Design review: a helical minibinder for the nitrogen fixation protein NifX

The starting design is a 73-residue minibinder that lays two helices against NifX from a Nitrospinota bacterium. All structures and binding effects described here are computed, and none comes from an experiment.

Target sequence: MRVAFATKDGVSVNDHFGWARDFLLYDVSADGTSKAGKITFDGGELDERGNDDKLSGKIDALAGCHIVYSEAIGGSAAARLTNRKILPMVARDERSITGILDMVKTALSGPTPPWLRKITQTSDPSRFDRFDEEDGD

Starting design: SAREAIYRLMREFLESHGEMFREYLREVAERRRRRGGDIDEEEEEEIRENLRAYAQMFIRMARFFSYLMSRAQ

Folding the sequences together gives this model.
């Protein structure tokens, strides 16, 4: 899972999405976090004339991220991220990048819910017409 | 625990979404007030699309946290 952070200092989520020059990218899994890169923009404002080419370019460059954290974000920018399947988040209680990464890693490393484990063990040969080994996989 | 971390993320997202949504509604109301209700069809369509995106944020949040719960092992 890839998470992007709008940051001025590389430590805290302390920049507005639309104005942010720098985004730090991290890959997060149950096994740990690793820095995936940094994306730098010219820091232009949102062009209220509609389709801001700078905003579109920023959102396109963040493609492949699952979550984008910022200190603040405009309603139109949040809608556009959502349409690109990127979850916009505003940092509230936890504002440190390492703190957020630890929270996400912890969320990914917990036990599988019992109802989910039951589903993954279900075999349904009638659905496949001719065989019966889905749970054995 | 991973369940507690997922709930923290969910709560933070819901609070973030609530603020983004209320601010957008406030902007739309102010826009209508300044224009005396004279908003053209293209602008109305833009507003509808943005409101739809806020509804989609709830749907995507539910799917994302369901995914996190399925990955919690």
């Amino acid at each position: 899972m890839r998470v992007a952070f709008a940051t001025k200092d590389g430590v805290s989520v302390n920049d507005h999405f639309g104005w942010a020059r720098d985004f730090l990218l991290y890959d997060v899994s149950a096994d740990g976090t690793s820095k995936a890169g940094k994306i730098t923009f010219d820091g232009g404002e949102l062009d209220e004339r509609g389709n801001d080419d700078k905003l579109s370019g920023k959102i396109d460059a963040l493609a492949g991220c699952h979550i984008v954290y910022s200190e603040a974000i405009g309603g139109s920018a949040a809608a556009r991220l959502t349409n690109r399947k990127i979850l916009p988040m505003v940092a509230r209680d936890e504002r440190s990048i390492t703190g957020i990464l630890d929270m996400v890693k912890t969320a990914l490393s917990g036990p599988t819910p019992p109802w989910l484990r039951k589903i993954t063990q279900t075999s349904d040969p009638s659905r496949f017409d001719r065989f019966d080994e889905e749970d054995g996989d | 625990s991973a369940r507690e971390a997922i709930y923290r993320l969910m709560r933070e997202f819901l609070e973030s979404h609530g603020e983004m949504f209320r601010e957008y509604l406030r902007e739309v109301a102010e826009r209508r007030r300044r224009r005396g209700g004279d908003i053209d069809e293209e602008e109305e369509e833009e507003i509808r699309e943005n409101l739809r995106a806020y509804a989609q944020m709830f749907i995507r949040m539910a799917r994302f946290f369901s995914y996190l719960m399925s990955r919690a092992q």

On binder helix 1, A5, I6 and L9 meet the target helix bearing M103, V104 and A107, F13 rests on target strand residues L87 and M89, and R11 and E15 pair with target D93 and R92. Binder helix 2 uses A53, Y54 and M57 to cover the target's G75 to T82 stretch. Each mutant is compared with the template, the best design up to that point. Substitutions always refer to the binder.

Mutant 1. The predicted affinity conferred by F13L trails that of the template. Leucine on helix 1 meets the same target residues as phenylalanine, L87 and M89, and binder M20 and N50 even gain contacts. The broad ring probably covers this hydrophobic strand surface more fully. F13 stays.

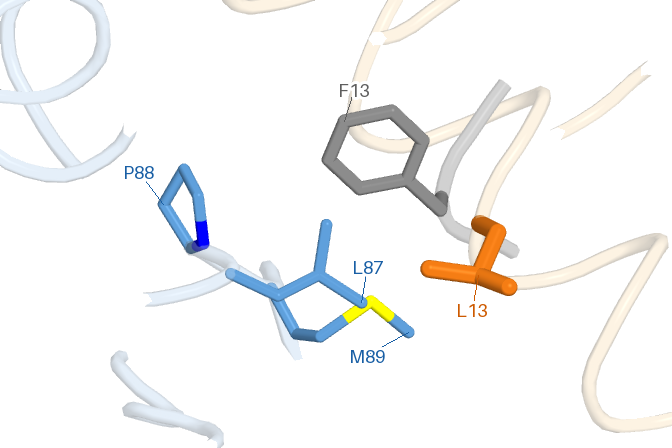
F13L beside target L87, P88 and M89, with the old side chain gray, the new one orange and target residues blue. Only one of the repeated predictions is pictured each time, with dashes for its possible hydrogen bonds; the text follows the consensus of the predictions, so the two can differ.

Mutant 2. With I6V, R8A and M69E, the modelled interface is plausibly less stable. On helix 1, valine keeps the contact with target A107, but alanine only grazes target M103, which arginine lay against. On helix 2, glutamate gives up a faint contact with target L116. The binder shifts, trading several helix 2 contacts for others. Trimming nonpolar surface may be the cost, but no single substitution can be blamed, and none is kept.

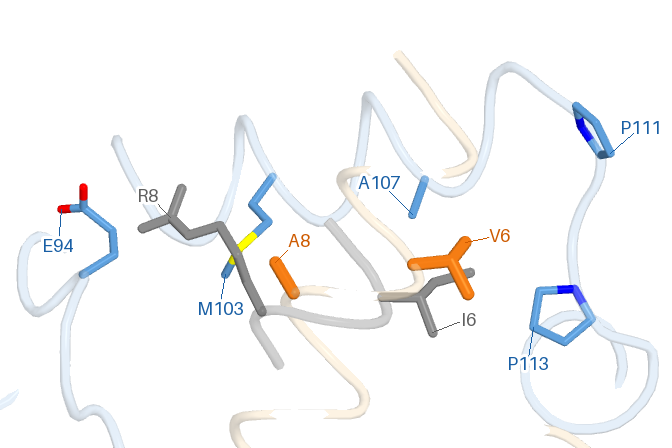
I6V and R8A with target M103, A107 and nearby residues.

Mutant 3. Introduce L9W and the result is a large predicted improvement in binding. Leucine reaches target M103 and V104. Tryptophan keeps those, extends to target M1, I67 and A107, and hydrogen bonds to target Y69. The indole appears to fill a hydrophobic pocket that leucine leaves partly empty, while offering an NH to a polar partner. The binder also repositions, bringing its Y24 and E27 onto the target's G75 and S76. This mutant becomes the template.

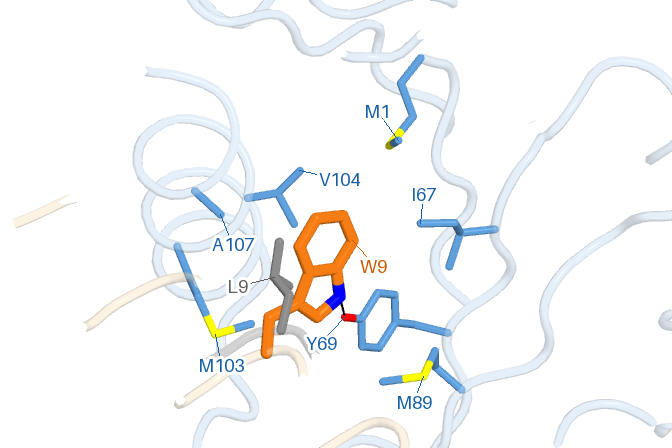
L9W among target M1, I67, Y69, M103, V104 and A107.

Mutant 4. Taken together, E15M, E19N and M61N appear to strongly disfavor predicted binding. On helix 1, methionine at 15 hardly reaches target R92, and asparagine at 19 loses the salt bridge to it. On helix 2, M61 lies against target L87 and F128, whereas asparagine only brushes L87. Binder E27 also loses its hydrogen bonds. Removing a charge pair and putting an amide on a hydrophobic patch could both contribute. The template stands.

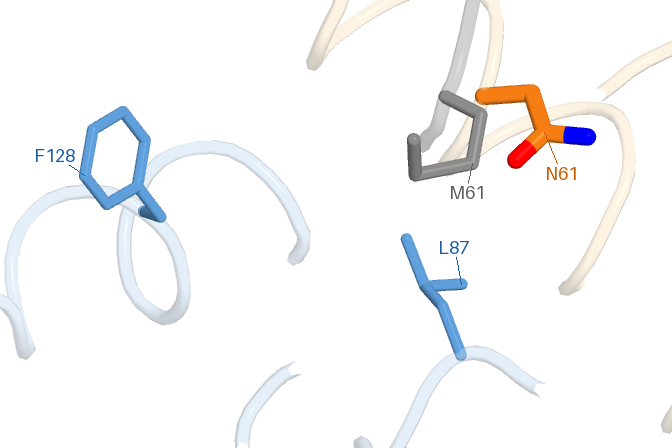
M61N near target L87 and F128.

Mutant 5. R60E confers a lower predicted affinity than the template has. Arginine on helix 2 lies against D132, near the target's C terminus, and forms a salt bridge with it. Glutamate pairs with target K85 instead. The new pair seemingly does not repay the lost one and its packing, so R60 stays.

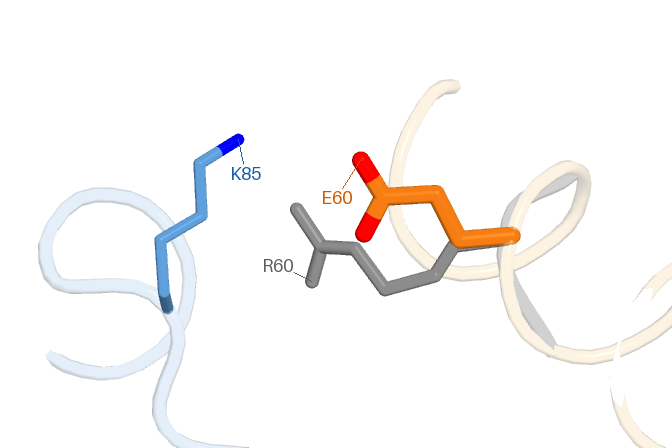
R60E near target K85, with the old binder laid onto the new pose.

Mutant 6. After Y54F, the computed interface is plausibly more stable. Tyrosine on helix 2 hydrogen bonds to the backbone of target G75 and touches target A79. Phenylalanine gives up that bond and settles against both A78 and A79, while binder M20 gains target M89 and V90, and binder Y24 gains A79. A plain ring seems to suit these small nonpolar residues and let its neighbors close in. F54 joins the template.

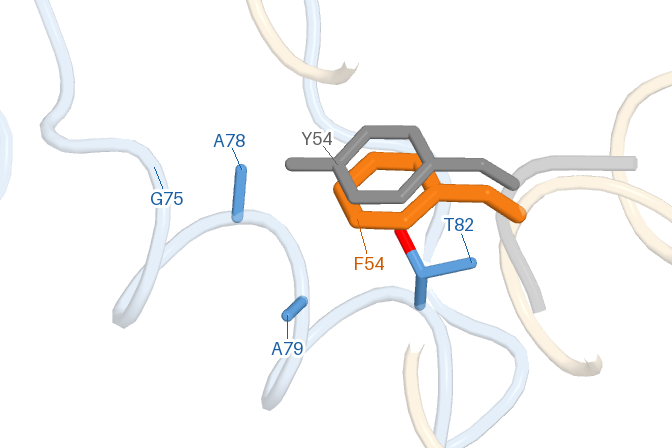
Y54F with target G75, A78, A79 and T82.

Mutant 7. Introduce A2I, E12L and L68I, and predicted binding declines. Position 2 moves from target G110 to S109. Leucine at 12 keeps the contact with target M103 and removes a negative charge near target D93, which looks helpful on paper. Position 68 stays marginal, but nearby binder R71 loses its hydrogen bond to the backbone of target L108. The contacts do not single out a cause, and the set is dropped.

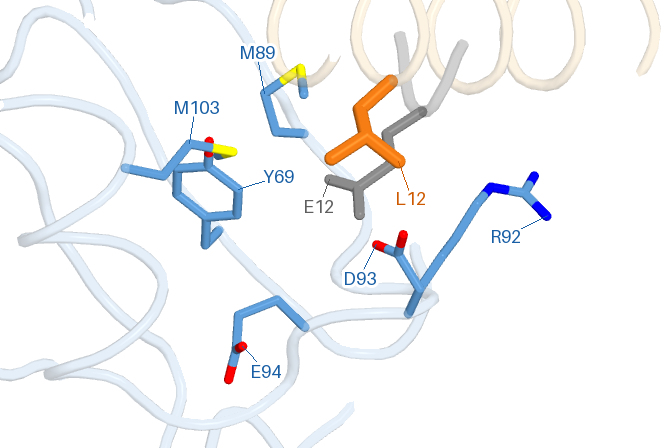
E12L near target R92, D93, E94 and M103.

Mutant 8. As a group, W9L, F54Y and F65L appear to strongly disfavor binding in the model. Leucine at 9 retreats to target M103 and V104, losing the rest of the pocket and the bond to target Y69. Tyrosine at 54 returns to target G75, and the pose shifts. Leucine at 65 on helix 2 finds target L116, but that evidently cannot offset undoing both earlier gains. The template is unchanged.

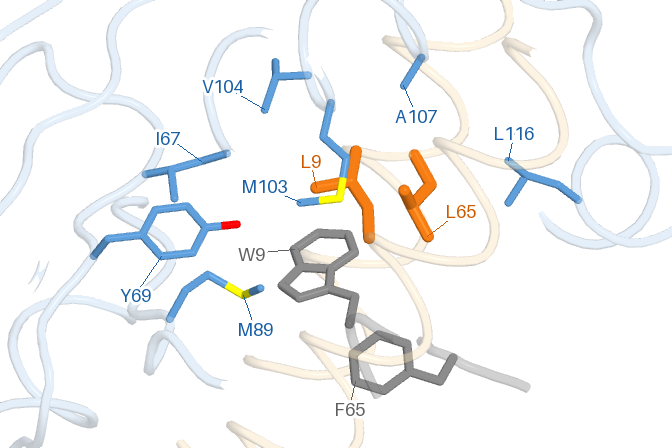
W9L and F65L with target Y69, M103, V104, A107 and L116.

Mutant 9. The predicted affinity with N50L roughly equals that of the template. Asparagine on helix 2 touches target A79 and hydrogen bonds to target N83. Leucine lies against both and against target R80, while binder E49 takes up a hydrogen bond to N83. The exchange looks even, and N50 is retained.

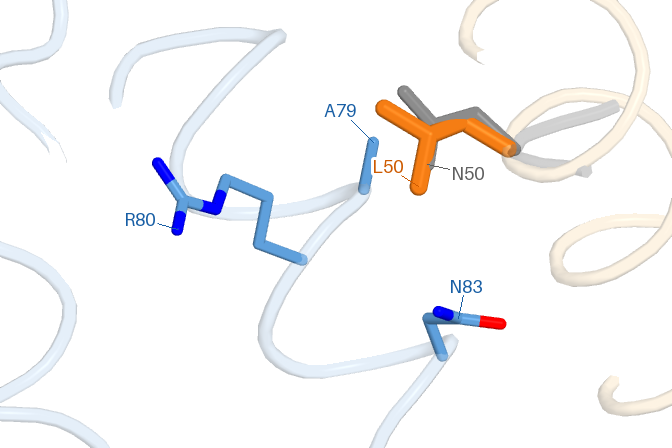
N50L beside target A79, R80 and N83.

Mutant 10. The modelled interface after A72R is plausibly as stable as before. Alanine at the end of helix 2 grazes target P111, and arginine merely adds a glancing touch on target G110. The longer side chain finds no firm partner on this loop and is not adopted.

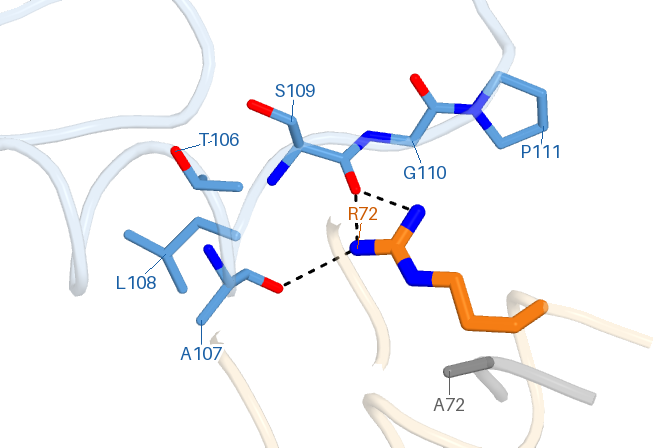
A72R near the target's T106 to P111 segment.

Mutant 11. Introduce E49D and there is no real shift in predicted binding. Both acids make only fleeting contact with target N83 from helix 2, so shortening the side chain probably changes little. The template keeps E49.

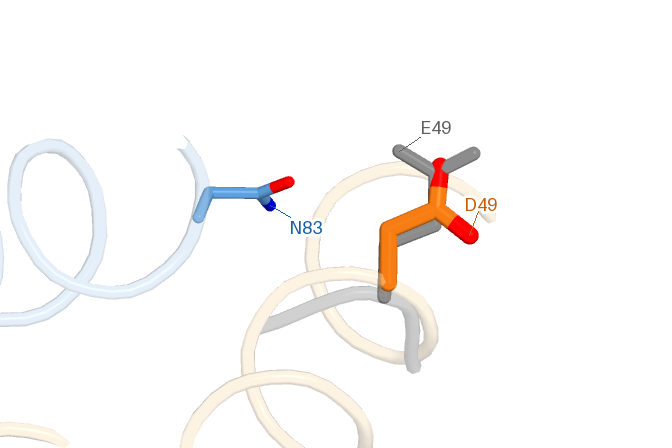
E49D near target N83.

Mutant 12. Taken on its own, I6Q appears to strongly disfavor predicted binding. Isoleucine on helix 1 rests on target A107. Glutamine keeps that contact, reaches target P113 and hydrogen bonds to the backbone of A107 and P111. However, the binder moves, and its Y24, E27 and A53 lose contacts with target A79, G75 and N83. The local bonds seem to come at the expense of the overall fit. I6 stays.

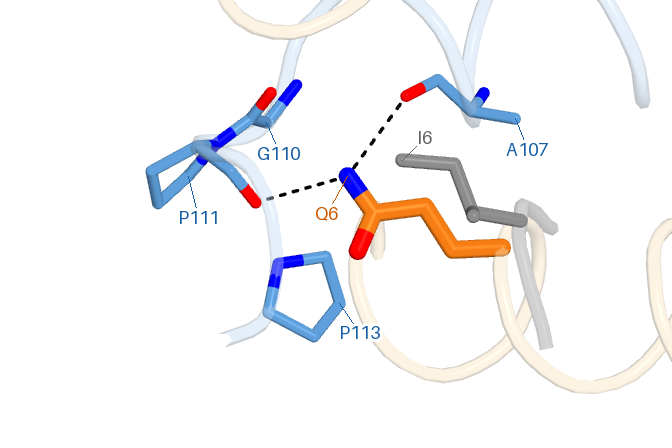
I6Q with target A107, P111 and P113, the old binder laid onto the new pose.

Mutant 13. The predicted affinity conferred by W9L, I39E and F54Y falls far below the template's. Position 39, in the binder's loop, has no lasting target contact as either residue. As in mutant 8, leucine leaves much of the pocket by target I67 and Y69 unfilled, and tyrosine trades target A78 and A79 for G75. These shared reversions are the likely cause, and nothing is kept.

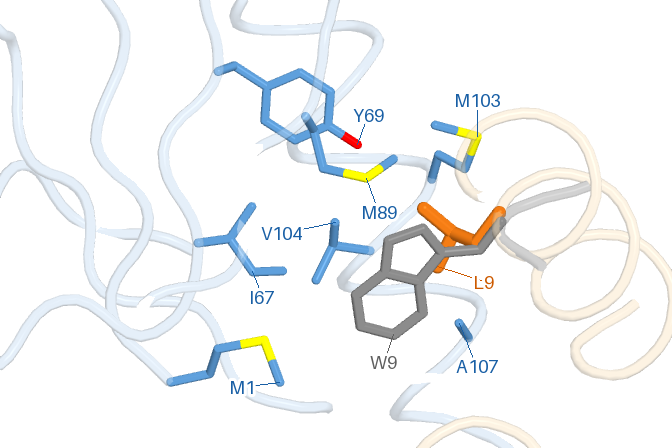
W9L with target M1, I67, Y69, M103, V104 and A107.

Mutant 14. After E27K, the computed interface is plausibly far less stable. Glutamate on helix 1 hydrogen bonds to the backbone of target G75 and S76 and to the S76 side chain. A carboxylate suits the free backbone NH groups at the start of a helix, and lysine cannot accept such bonds. The mutant yields no reliable pose, so its contacts are unknown and this explanation rests on the template alone. E27 stays.

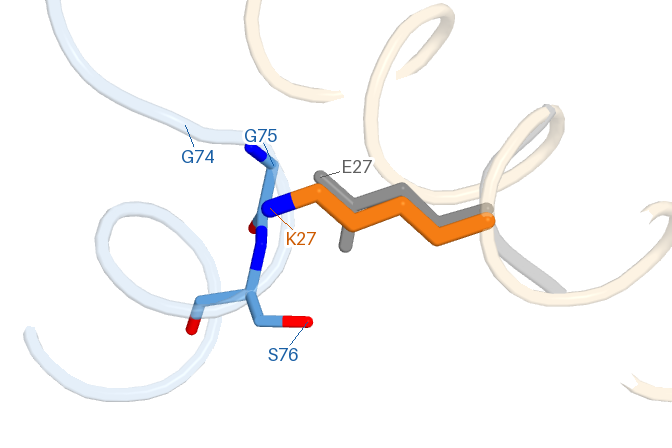
E27K near target G74, G75 and S76, with the mutant laid onto the template's pose.

Mutant 15. Introduce A53I and predicted binding drops. Either residue meets target T82 and N83 from helix 2, but with isoleucine, binder M20 loses target M89 and V90, and binder Y24 loses target A79. The branched side chain may prop the binder away from the surface. Alanine is retained.

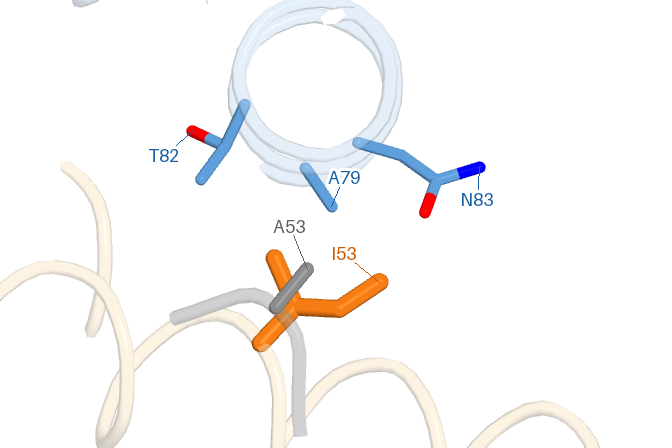
A53I against target A79, T82 and N83.

Mutant 16. On its own, E49R appears to be binding-neutral in the prediction. Arginine skims target N83 just as glutamate does, and a distant salt bridge between binder R11 and target D93 returns without evident benefit. Together with E49D, this suggests that the sign of the charge matters little here. The template stands.

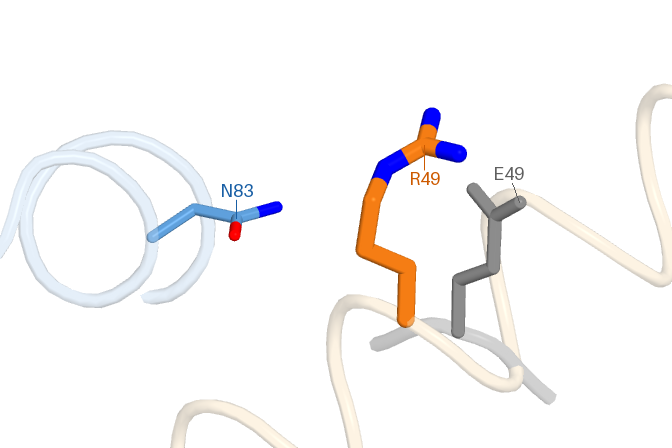
E49R near target N83.

Mutant 17. The predicted affinity conferred by W9L trails the template's by a wide margin. Leucine holds target M103 and V104 but loses M1, I67, A107 and the bond to Y69. The binder shifts, and its S16, Y24 and E27 lose contacts too. This reversion alone is thus enough for a loss like those of mutants 8 and 13, even with F54 present. W9 stays.

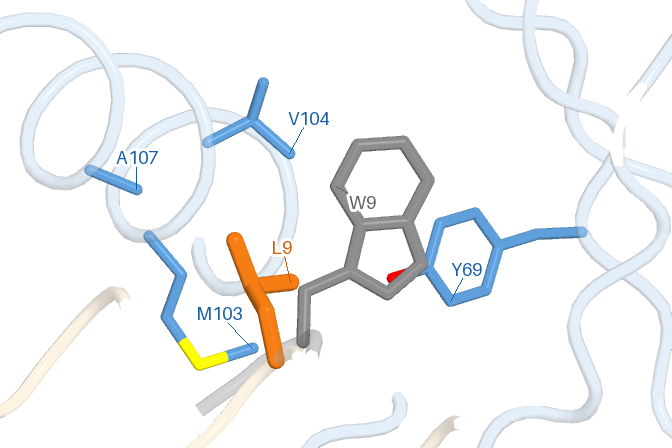
W9L with target Y69, M103, V104 and A107, the old binder laid onto the new pose.

Mutant 18. With E15R, D40S and E49S, the modelled interface is plausibly more stable. Position 15 swaps a salt bridge with target R92 for one with target D93, and still lies against R92 despite the like charge. Serine at 49 hydrogen bonds to target N83 through both side chain and backbone, where glutamate hardly reached it. Loop position 40 stays clear of the target. Either new interaction could explain the gain, and all three substitutions are carried forward.

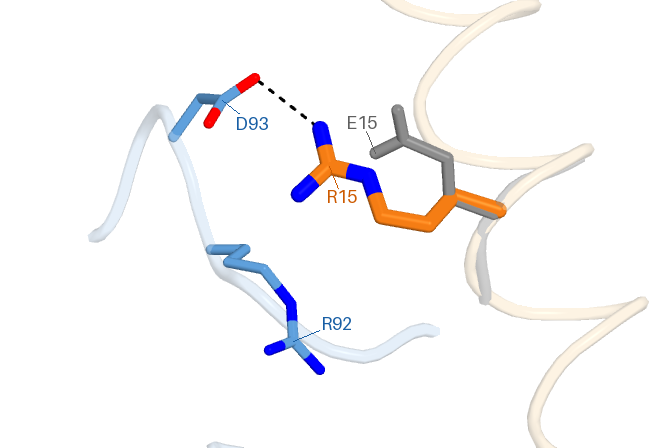
E15R beside target R92 and D93.

Mutant 18 is the best design overall, combining L9W, E15R, D40S, E49S and Y54F. Its predicted binding is far better than that of the start, and its interface is modelled with confidence.

Final design: SAREAIYRWMREFLRSHGEMFREYLREVAERRRRRGGDISEEEEEEIRSNLRAFAQMFIRMARFFSYLMSRAQ

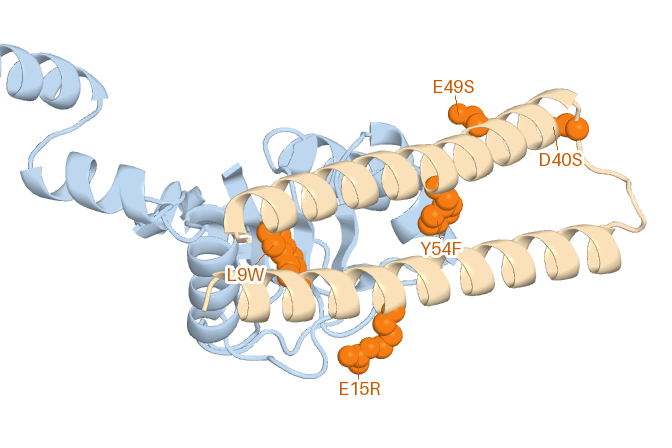
The final complex, with the target pale blue, the binder pale orange and side chains that differ from the start as orange spheres.

Above all, the predictions favor tryptophan at binder position 9, filling the pocket of target M1, I67, M103, V104 and A107 and bonding to Y69. They also favor glutamate at 27, against target G75 and S76. Around these, they prefer phenylalanine at 13 over target L87 and M89, phenylalanine at 54 over target A78 and A79, isoleucine at 6 on target A107, a small residue at 53 and arginine at 60. Binder R15 and E19 facing target D93 and R92, S49 at target N83 and M61 on target L87 have support only from combined substitutions. Binder positions 50 and 72 tolerate the replacements tried.

The predictions argue against smaller side chains at 9 and 13, charge reversal at 27 and 60, and bulk at 53. They also warn against choosing a residue just for its hydrogen bonds: glutamine at 6 and tyrosine at 54 both bond to the target's backbone, yet are predicted to bind less well than the nonpolar residues they compete with.